Reading a nanobody interface on a RelE/ParE family toxin

The target was a RelE/ParE family toxin from a type II toxin-antitoxin system of Capnocytophaga canimorsus. Its binding site spanned a strand near the N-terminus and two helical stretches, mixing hydrophobic side chains with polar and charged ones.

Target sequence: MSRLVVWTRIAENELYNSLDYWMKHNKSSVYSNKVFSSVQANLKLLIKNPYLGSPFRYAGVRRFTIMKRFSLYYYFDDDYLYIVHFWDNSRDLENF

Starting nanobody: QVQLVESGGGSVQAGGSLRLSCAASGSISSFKIMGWFRQAPGKEREGVAALYVRFGEAYYANSVKGRFTVSLDNAKNTVYLQMNSLKPEDTALYYCAASKRLSLFDDFKSTVDYWGQGTQVTVSA

In silico complex, binder last:
């Protein structure tokens, strides 16, 4: 059976801040809704097969990239998938 | 503590429409998800529709897609369920639900913090 998804407060805030940024930047919620829908769809895949993400720095932490722009950082056990960060990689490129 | 009060249930013939309302007794700003469940006699309570409050993204059970619409009036702290093209199999007790935690639509039931008391919808053949 699939795992339950648990968002840390930090990861949830990072998601909403990113969605809010793109809504204000685009003056439209269309892209932000597309991002949110893509996050939901990919989490359905990850709860069934959490090894789809790549190992990342820390033992047990994995990274999964969505829409080639956003990264979910997570770890998991048999019952849960814990999202610990959501990162908007496109804004990192814009800030260098 | 927030209370959810449903209204708008009733009896209607197949093909008809009803609009359910769910008024929250306080601010809904802390909720991540609000939505609707239903329970027919002898069956488990099942998810019907959910709205992700901040950006208004809505999700629906396959059995109601294209017929039901969930919406929110933030100023009135009220969530609605517009039910069109009703079928006898839509007959059930309808519950409003809210969660303070973000979850997948399929997991919404397990994260509900507040349930309404329900409003009956009966659809005659």
């Amino acid at each position: 059976m699939s795992r339950l998804v648990v968002w840390t407060r930090i990861a949830e805030n990072e998601l909403y801040n990113s969605l809010d940024y793109w809504m204000k930047h685009n003056k439209s919620s269309v892209y932000s809704n597309k991002v949110f829908s893509s996050v939901q769809a990919n989490l359905k895949l990850l709860i069934k097969n959490p090894y789809l993400g790549s190992p990342f720095r820390y033992a047990g932490v994995r990274r999964f990239t969505i829409m080639k722009r956003f990264s979910l950082y997570y770890y998991f056990d048999d019952d849960y998938l814990y999202i610990v960060h959501f990162w908007d990689n496109s804004r990192d490129l814009e800030n260098f | 503590q927030v209370q959810l009060v449903e209204s708008g249930g009733g009896s209607v013939q197949a093909g008809g429409s009803l609009r359910l309302s769910c008024a929250a007794s306080g601010s809904i700003s802390s909720f991540k998800i609000m939505g609707w469940f239903r329970q027919a006699p002898g069956k488990e309570r099942e998810g019907v529709a959910a709205l992700y409050v901040r950006f208004g993204e809505a999700y629906y059970a396959n059995s109601v897609k294209g017929r039901f619409t969930v919406s929110l009036d933030n100023a009135k702290n009220t969530v609605y369920l517009q039910m069109n093209s009703l079928k006898p199999e839509d007959t059930a007790l309808y519950y409003c639900a809210a969660s303070k935690r973000l979850s997948l639509f399929d997991d919404f039931k397990s994260t509900v913090d507040y349930w309404g008391q329900g409003t009956q919808v009966t659809v005659s053949a």

All structures and binding effects here were computed, so they are plausible estimates rather than measurements. Residues are numbered sequentially along each chain, without an antibody numbering scheme. The binder approached through Lys32 in CDR1, positions 52 to 59 in CDR2, and CDR3 from about position 100. Each variant was made from, and compared with, the parent sequence, meaning the best design up to that point.

The first variant combined Lys32→Trp and Tyr52→Asn. Lys32 had touched the target's Tyr16 and formed a salt bridge with Glu12, while Tyr52 met Phe36 and hydrogen-bonded to Gln40. The target was predicted to be bound far worse than by the parent sequence. No reliable pose emerged, and either the lost charge pair or the lost hydrophobic contact could have contributed.

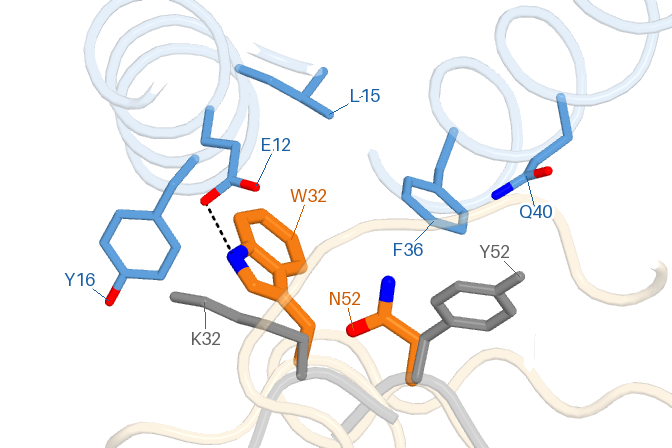
Lys32→Trp and Tyr52→Asn near Glu12, Tyr16, Phe36 and Gln40, with old side chains gray, new ones orange and target residues blue. Only one of the repeated predictions is pictured each time, with dashes for its possible hydrogen bonds; only those that persist from model to model count as bonds in the text.

Ser110→Thr changed a CDR3 residue that grazed the target's Leu4. In predicted binding, this was neither a gain nor a loss. Threonine made no lasting contact, suggesting a peripheral position.

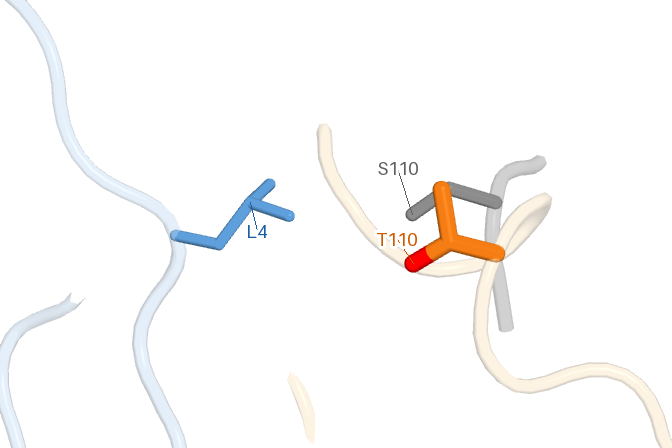
Ser110→Thr beside the target's Leu4.

Tyr52→Thr replaced, on its own, the ring that met the target's Phe36 and Gln40. The computed verdict was a probable loss in affinity. The binder's placement became uncertain, perhaps because a small, polar side chain is a poor partner for Phe36.

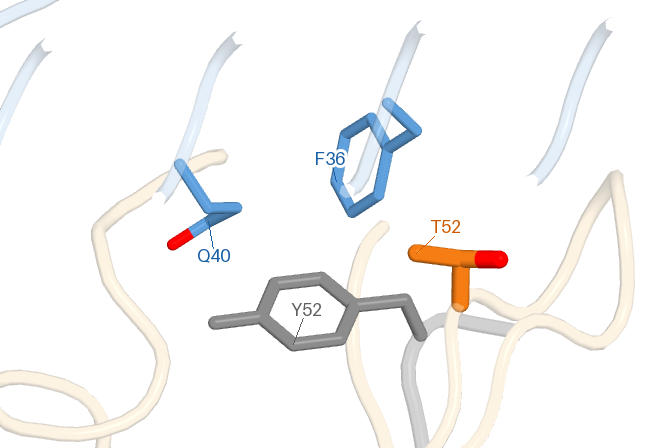
Tyr52→Thr with the target's Phe36 and Gln40.

Asp106→Glu and Ser110→Trp altered CDR3 residues that brushed the target's Lys44 and Leu4, respectively. The pair was predicted to reduce affinity. No dependable pose was found, and such faint original contacts do not explain why.

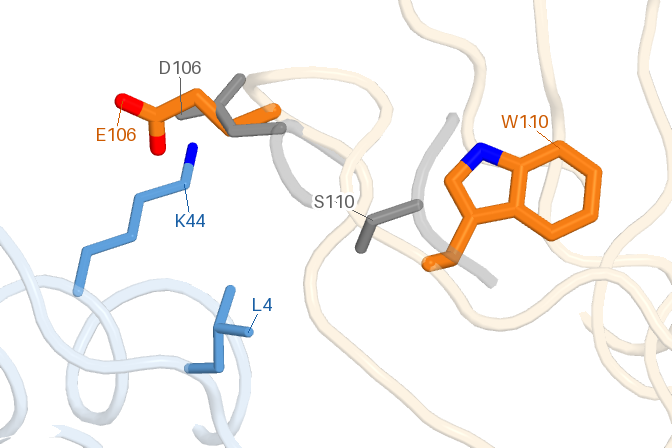
Asp106→Glu and Ser110→Trp near the target's Leu4 and Lys44.

Leu102→Arg came with Leu104→Pro. Leu102 had nestled against the target's Trp7, Glu12 and Phe36, and Leu104 against Val5, Gln40 and Leu43. The swaps were predicted to make a far poorer binder, with no trustworthy pose. A charge among aromatic rings and a proline constraining the loop were both plausible causes.

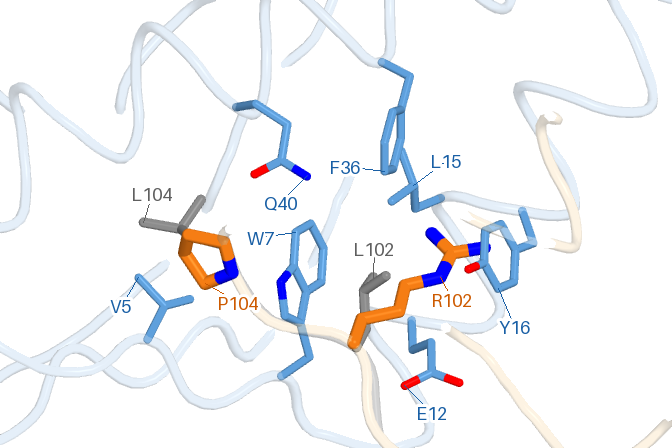
Leu102→Arg and Leu104→Pro laid onto the earlier pose, near the target's Val5, Trp7, Phe36 and Gln40.

Ser103→Ala removed a hydroxyl from the residue between those leucines, which only skimmed the target's Gln40. This form performed far better in the predictions and became the parent sequence. Alanine still just skimmed Gln40. Elsewhere, the binder's Tyr52 settled against Gln40, Phe55 traded the target's Asp20 and Met23 for Phe36, and Glu57 eased off Phe36. These shifts do not clearly explain so large a gain, though alanine may have favored a suitable loop shape.

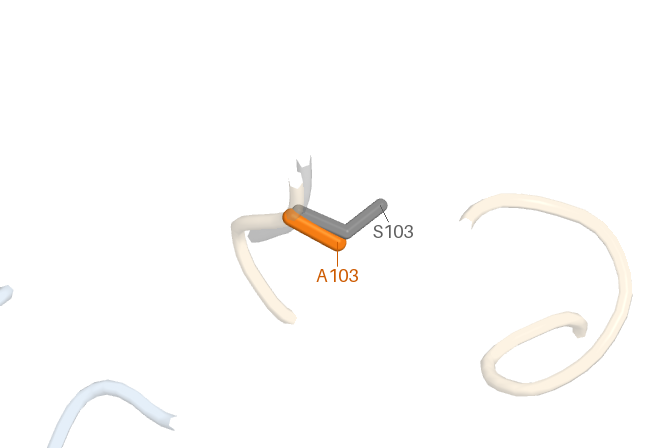
Ser103→Ala, with no target residue close enough to be drawn.

Leu102→Tyr enlarged the residue that lay against the target's Trp7, Glu12 and Phe36, its backbone now hydrogen-bonded to Glu12. The target was expected to be bound far worse. The complex could not be placed with confidence, suggesting that a rigid ring with a polar tip fitted poorly here.

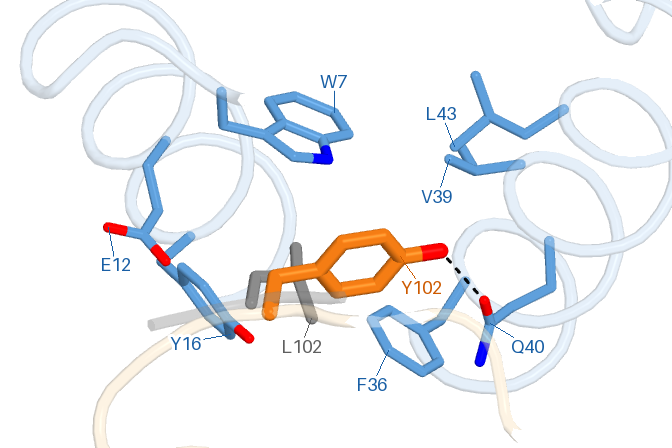
Leu102→Tyr among the target's Trp7, Glu12, Tyr16 and Phe36.

Arg101→Phe and Ala103→Gln replaced residues in light contact with the target's Glu12 and Gln40, respectively. Predicted binding moved neither forward nor back, so the parent sequence stayed. Phe101 found no stable partner, while Gln103 reached the target's Leu4, hydrogen-bonded to Val5's backbone, and used its own backbone to bond with Gln40. The swaps may have offset each other, but extra contacts alone brought no gain.

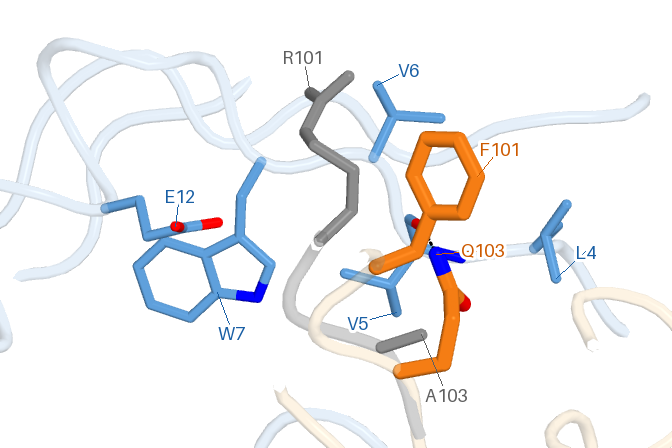
Arg101→Phe and Ala103→Gln near the target's Leu4, Val5, Trp7 and Glu12.

Phe55→Met changed the CDR2 ring that rested among the target's Tyr16, Leu19, Ser32, Asn33 and Phe36. The prediction pointed to a large loss in affinity. Methionine reached Met23 but let go of Tyr16 and Asn33, and the binder's Lys32 also left Tyr16. Hydrophobicity alone seemed insufficient, as this patch probably suits a flat ring.

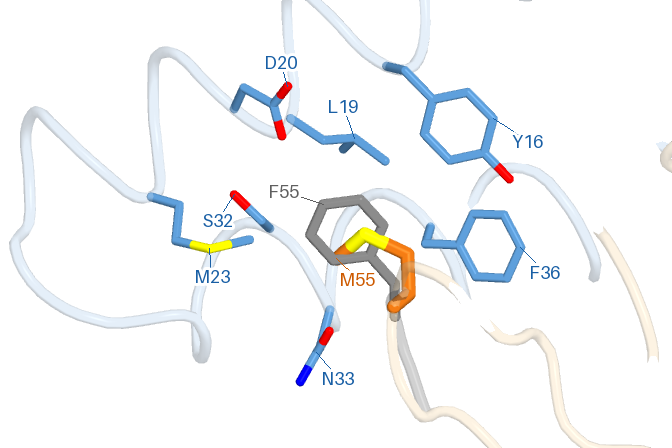
Phe55→Met among the target's Tyr16, Leu19, Met23 and Phe36.

Lys32→Arg and Leu102→Phe changed the binder's salt-bridge partner for Glu12 and the leucine beside the target's Trp7. The pair was computed to be affinity-reducing. The pose shifted, with Arg32 keeping only Tyr16 and Phe102 leaving Trp7 and Glu12 to sit against Leu15, Tyr16, Leu19 and Phe36. The binder's Tyr52 lost Gln40, and its Arg54 neared the target's like-charged Lys24. The larger side chains may have displaced the binder.

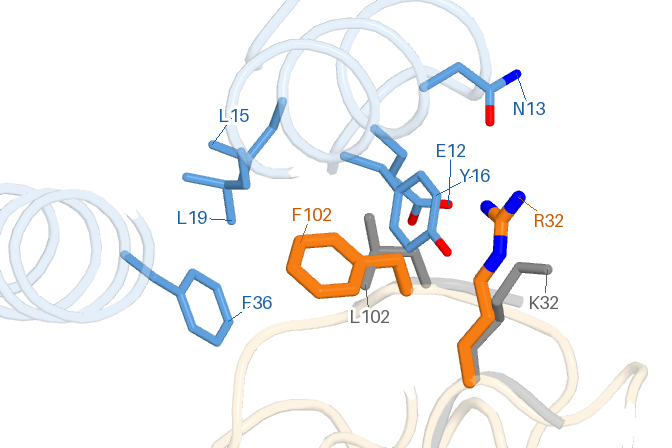
Lys32→Arg and Leu102→Phe, with the old binder laid onto the new pose, near the target's Glu12, Leu15, Tyr16 and Phe36.

Glu57→Arg accompanied Leu102→Glu. Glu57 had grazed the target's Phe36, Ser37 and Gln40, while Leu102 sat by Trp7, Glu12 and Phe36. The modelled result was a far poorer binder that lacked a credible pose. An acid among rings and next to Glu12 would likely be costly, although Arg57 may have shared the blame.

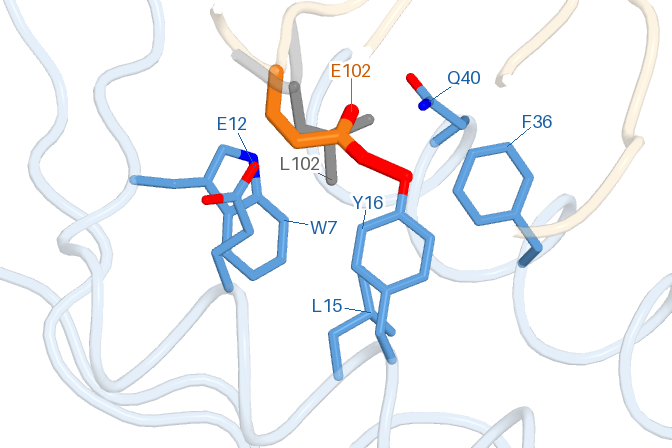
Leu102→Glu among the target's Trp7, Glu12, Tyr16 and Phe36.

Lys32→Asn and Arg54→Asp replaced basic residues that flanked the target's Tyr16 and now formed salt bridges with Glu12 and Asp20, respectively. This form was predicted to perform far worse, and its placement was unresolved. Removing both positive charges and adding an acid near Asp20 presumably mismatched this acidic stretch of helix.

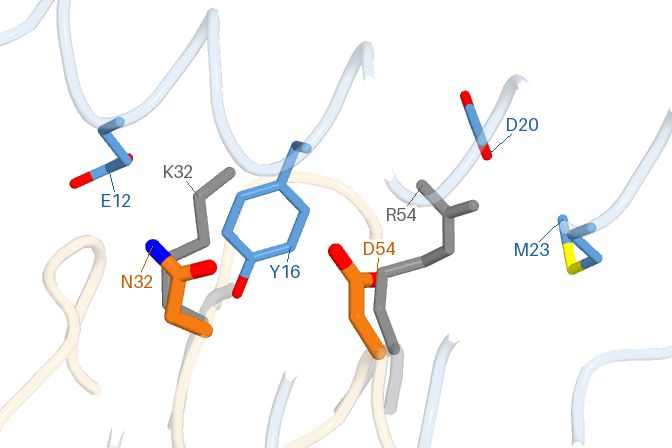
Lys32→Asn and Arg54→Asp laid onto the earlier pose, near the target's Glu12, Tyr16 and Asp20.

Phe55→Gln and Gly56→Tyr changed the CDR2 ring and its neighbor, which lightly touched the target's Asn33. The target was predicted to be held far more weakly. Gln55 kept Tyr16, Leu19 and Phe36 but lost Ser32 and Asn33, and Tyr56 made no steady contact. A new hydrogen bond from the binder's Glu57 to Asn33 apparently could not offset losing the ring, the glycine's flexibility, or both.

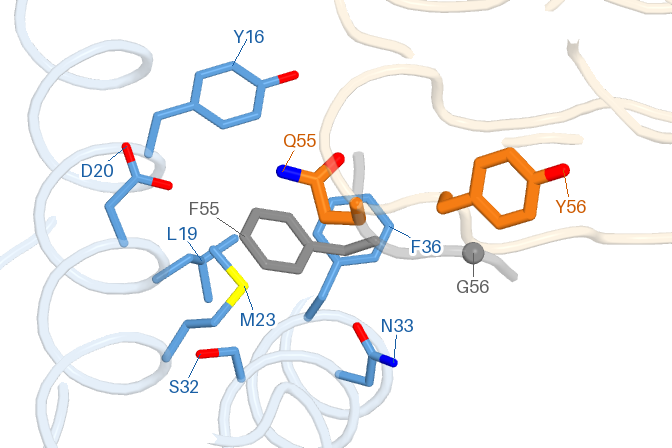
Phe55→Gln and Gly56→Tyr near the target's Tyr16, Leu19, Asn33 and Phe36.

Arg54→Asn and Phe55→Leu replaced the partner of the target's Asp20 and the ring over Leu19. In modelled binding, this was a large step backward. No convincing pose remained, perhaps because both the salt bridge and the aromatic surface were gone.

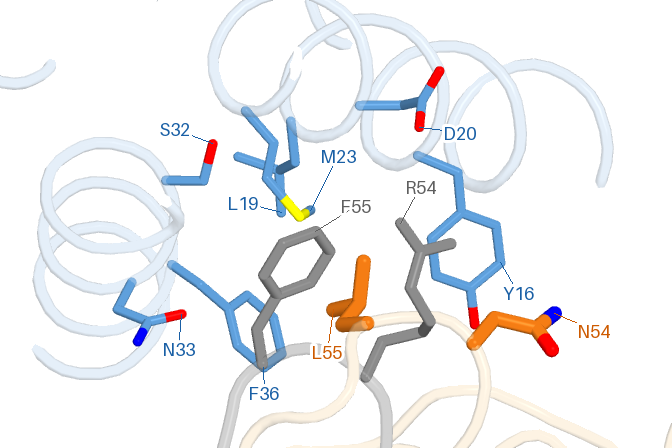
Arg54→Asn and Phe55→Leu near the target's Tyr16, Leu19 and Asp20.

Arg54→Leu and Phe55→Tyr revisited those positions, which lay against the target's Tyr16, Leu19 and Asp20. The computed reading was a probable large loss in affinity, again without a settled pose. Since a ring remained at 55, the missing arginine was the likelier cause.

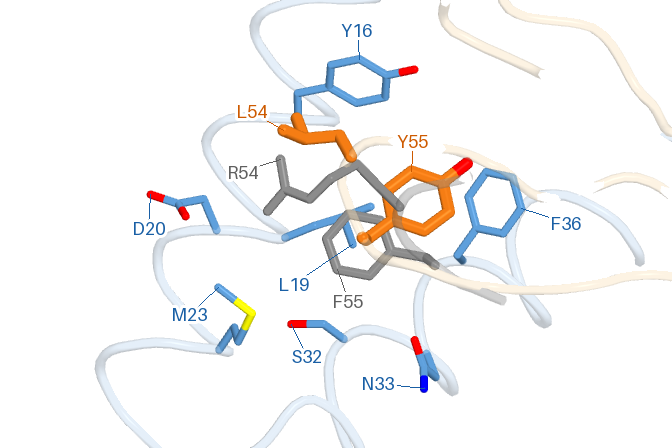
Arg54→Leu and Phe55→Tyr near the target's Tyr16, Asp20 and Met23.

Phe55→Tyr was then paired with Lys100→Ser, at a CDR3 position that brushed the target's Glu12. The pair was predicted to enhance affinity and was carried forward. Tyr55 left Asn33 but added Asp20 and Met23, hydrogen-bonding to Asp20 and to the backbones of Leu19 and Asp20. The backbones of the binder's Gly56 and Ala103 bonded to Asn33 and Gln40, respectively, while Ser100 stayed marginal. The hydroxyl plausibly helped, though neither swap was tested alone. The contrast with the previous variant also suggested that Arg54 mattered.

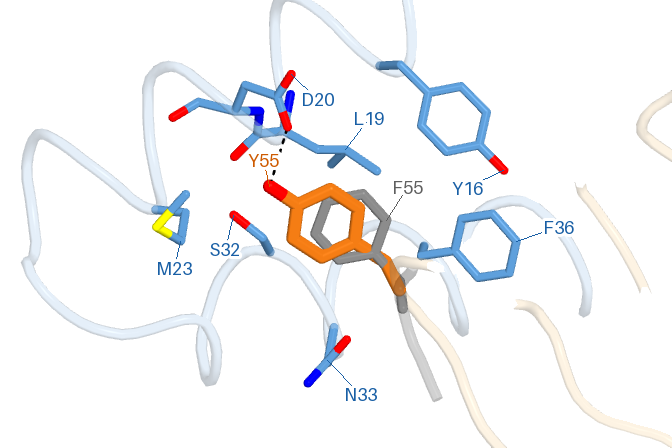
Phe55→Tyr among the target's Tyr16, Leu19, Asp20 and Met23.

Tyr52→Pro came with Phe105→Leu. Tyr52 had touched the target's Phe36 and hydrogen-bonded to Gln40, whereas Phe105 had no lasting contact. The swaps were predicted to make a better binder, and both were kept. Pro52 retained Phe36, while Leu105 took up Gln40 through packing and a backbone hydrogen bond. The binder's Leu104 met Leu43 and its Asp106 formed a salt bridge with Lys44, although Tyr55 lost Phe36 and its bond to Leu19. Nonpolar proline may have sufficed against Phe36 once CDR3 sat closer, but the credit cannot be divided.

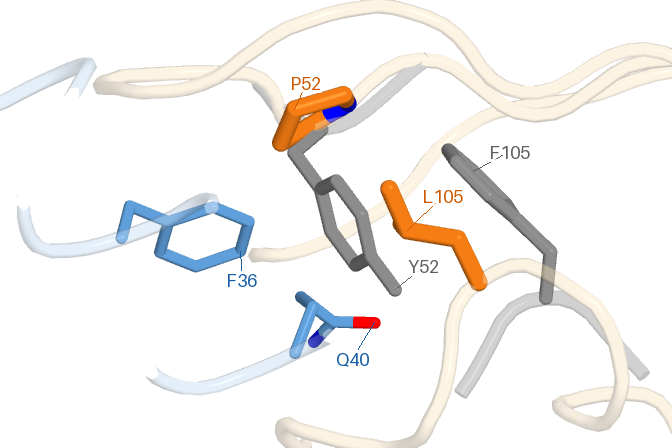
Tyr52→Pro and Phe105→Leu near the target's Phe36 and Gln40.

That variant was the best overall, carrying Tyr52→Pro, Phe55→Tyr, Lys100→Ser, Ser103→Ala and Phe105→Leu. It was predicted to bind far better than the starting nanobody, with a confidently modelled interface.

Final sequence: QVQLVESGGGSVQAGGSLRLSCAASGSISSFKIMGWFRQAPGKEREGVAALPVRYGEAYYANSVKGRFTVSLDNAKNTVYLQMNSLKPEDTALYYCAASSRLALLDDFKSTVDYWGQGTQVTVSA

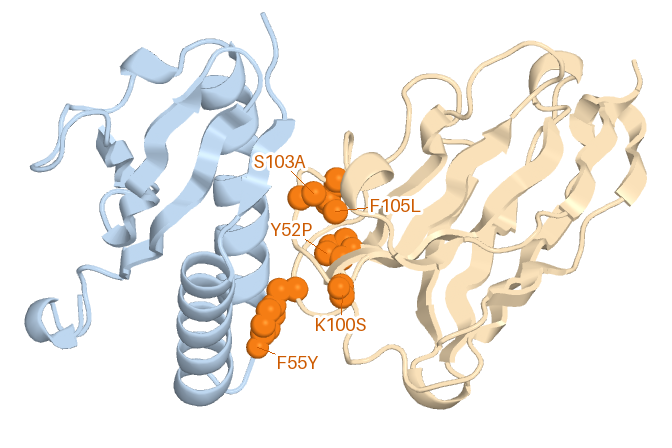
The final complex, with the target pale blue, the binder pale orange and side chains that differ from the start as orange spheres.

For this target, the predictions favor leucine at binder position 102, against the target's Trp7, Glu12, Tyr16 and Phe36, and at 104, against Val5 and Leu43. They favor an aromatic ring at 55 over Leu19, with tyrosine also reaching Asp20, and a nonpolar contact to Phe36 from 52. Alanine at 103 gave the clearest single gain, and the backbones at 103 and 105 ultimately engaged Gln40.

Around that core, they favor complementary charges, with binder Arg54 facing Asp20, Arg101 facing Glu12 and Asp106 facing Lys44, although Arg101 had earlier seemed replaceable. Lys32 is worth keeping beside the target's Tyr16, even though it ended without its salt bridge and near the like-charged Arg9. The predictions argue against charged or aromatic residues at 102, nonaromatic ones at 55, small polar ones at 52 and giving up Arg54, with the caution that many of those swaps were seen only in pairs.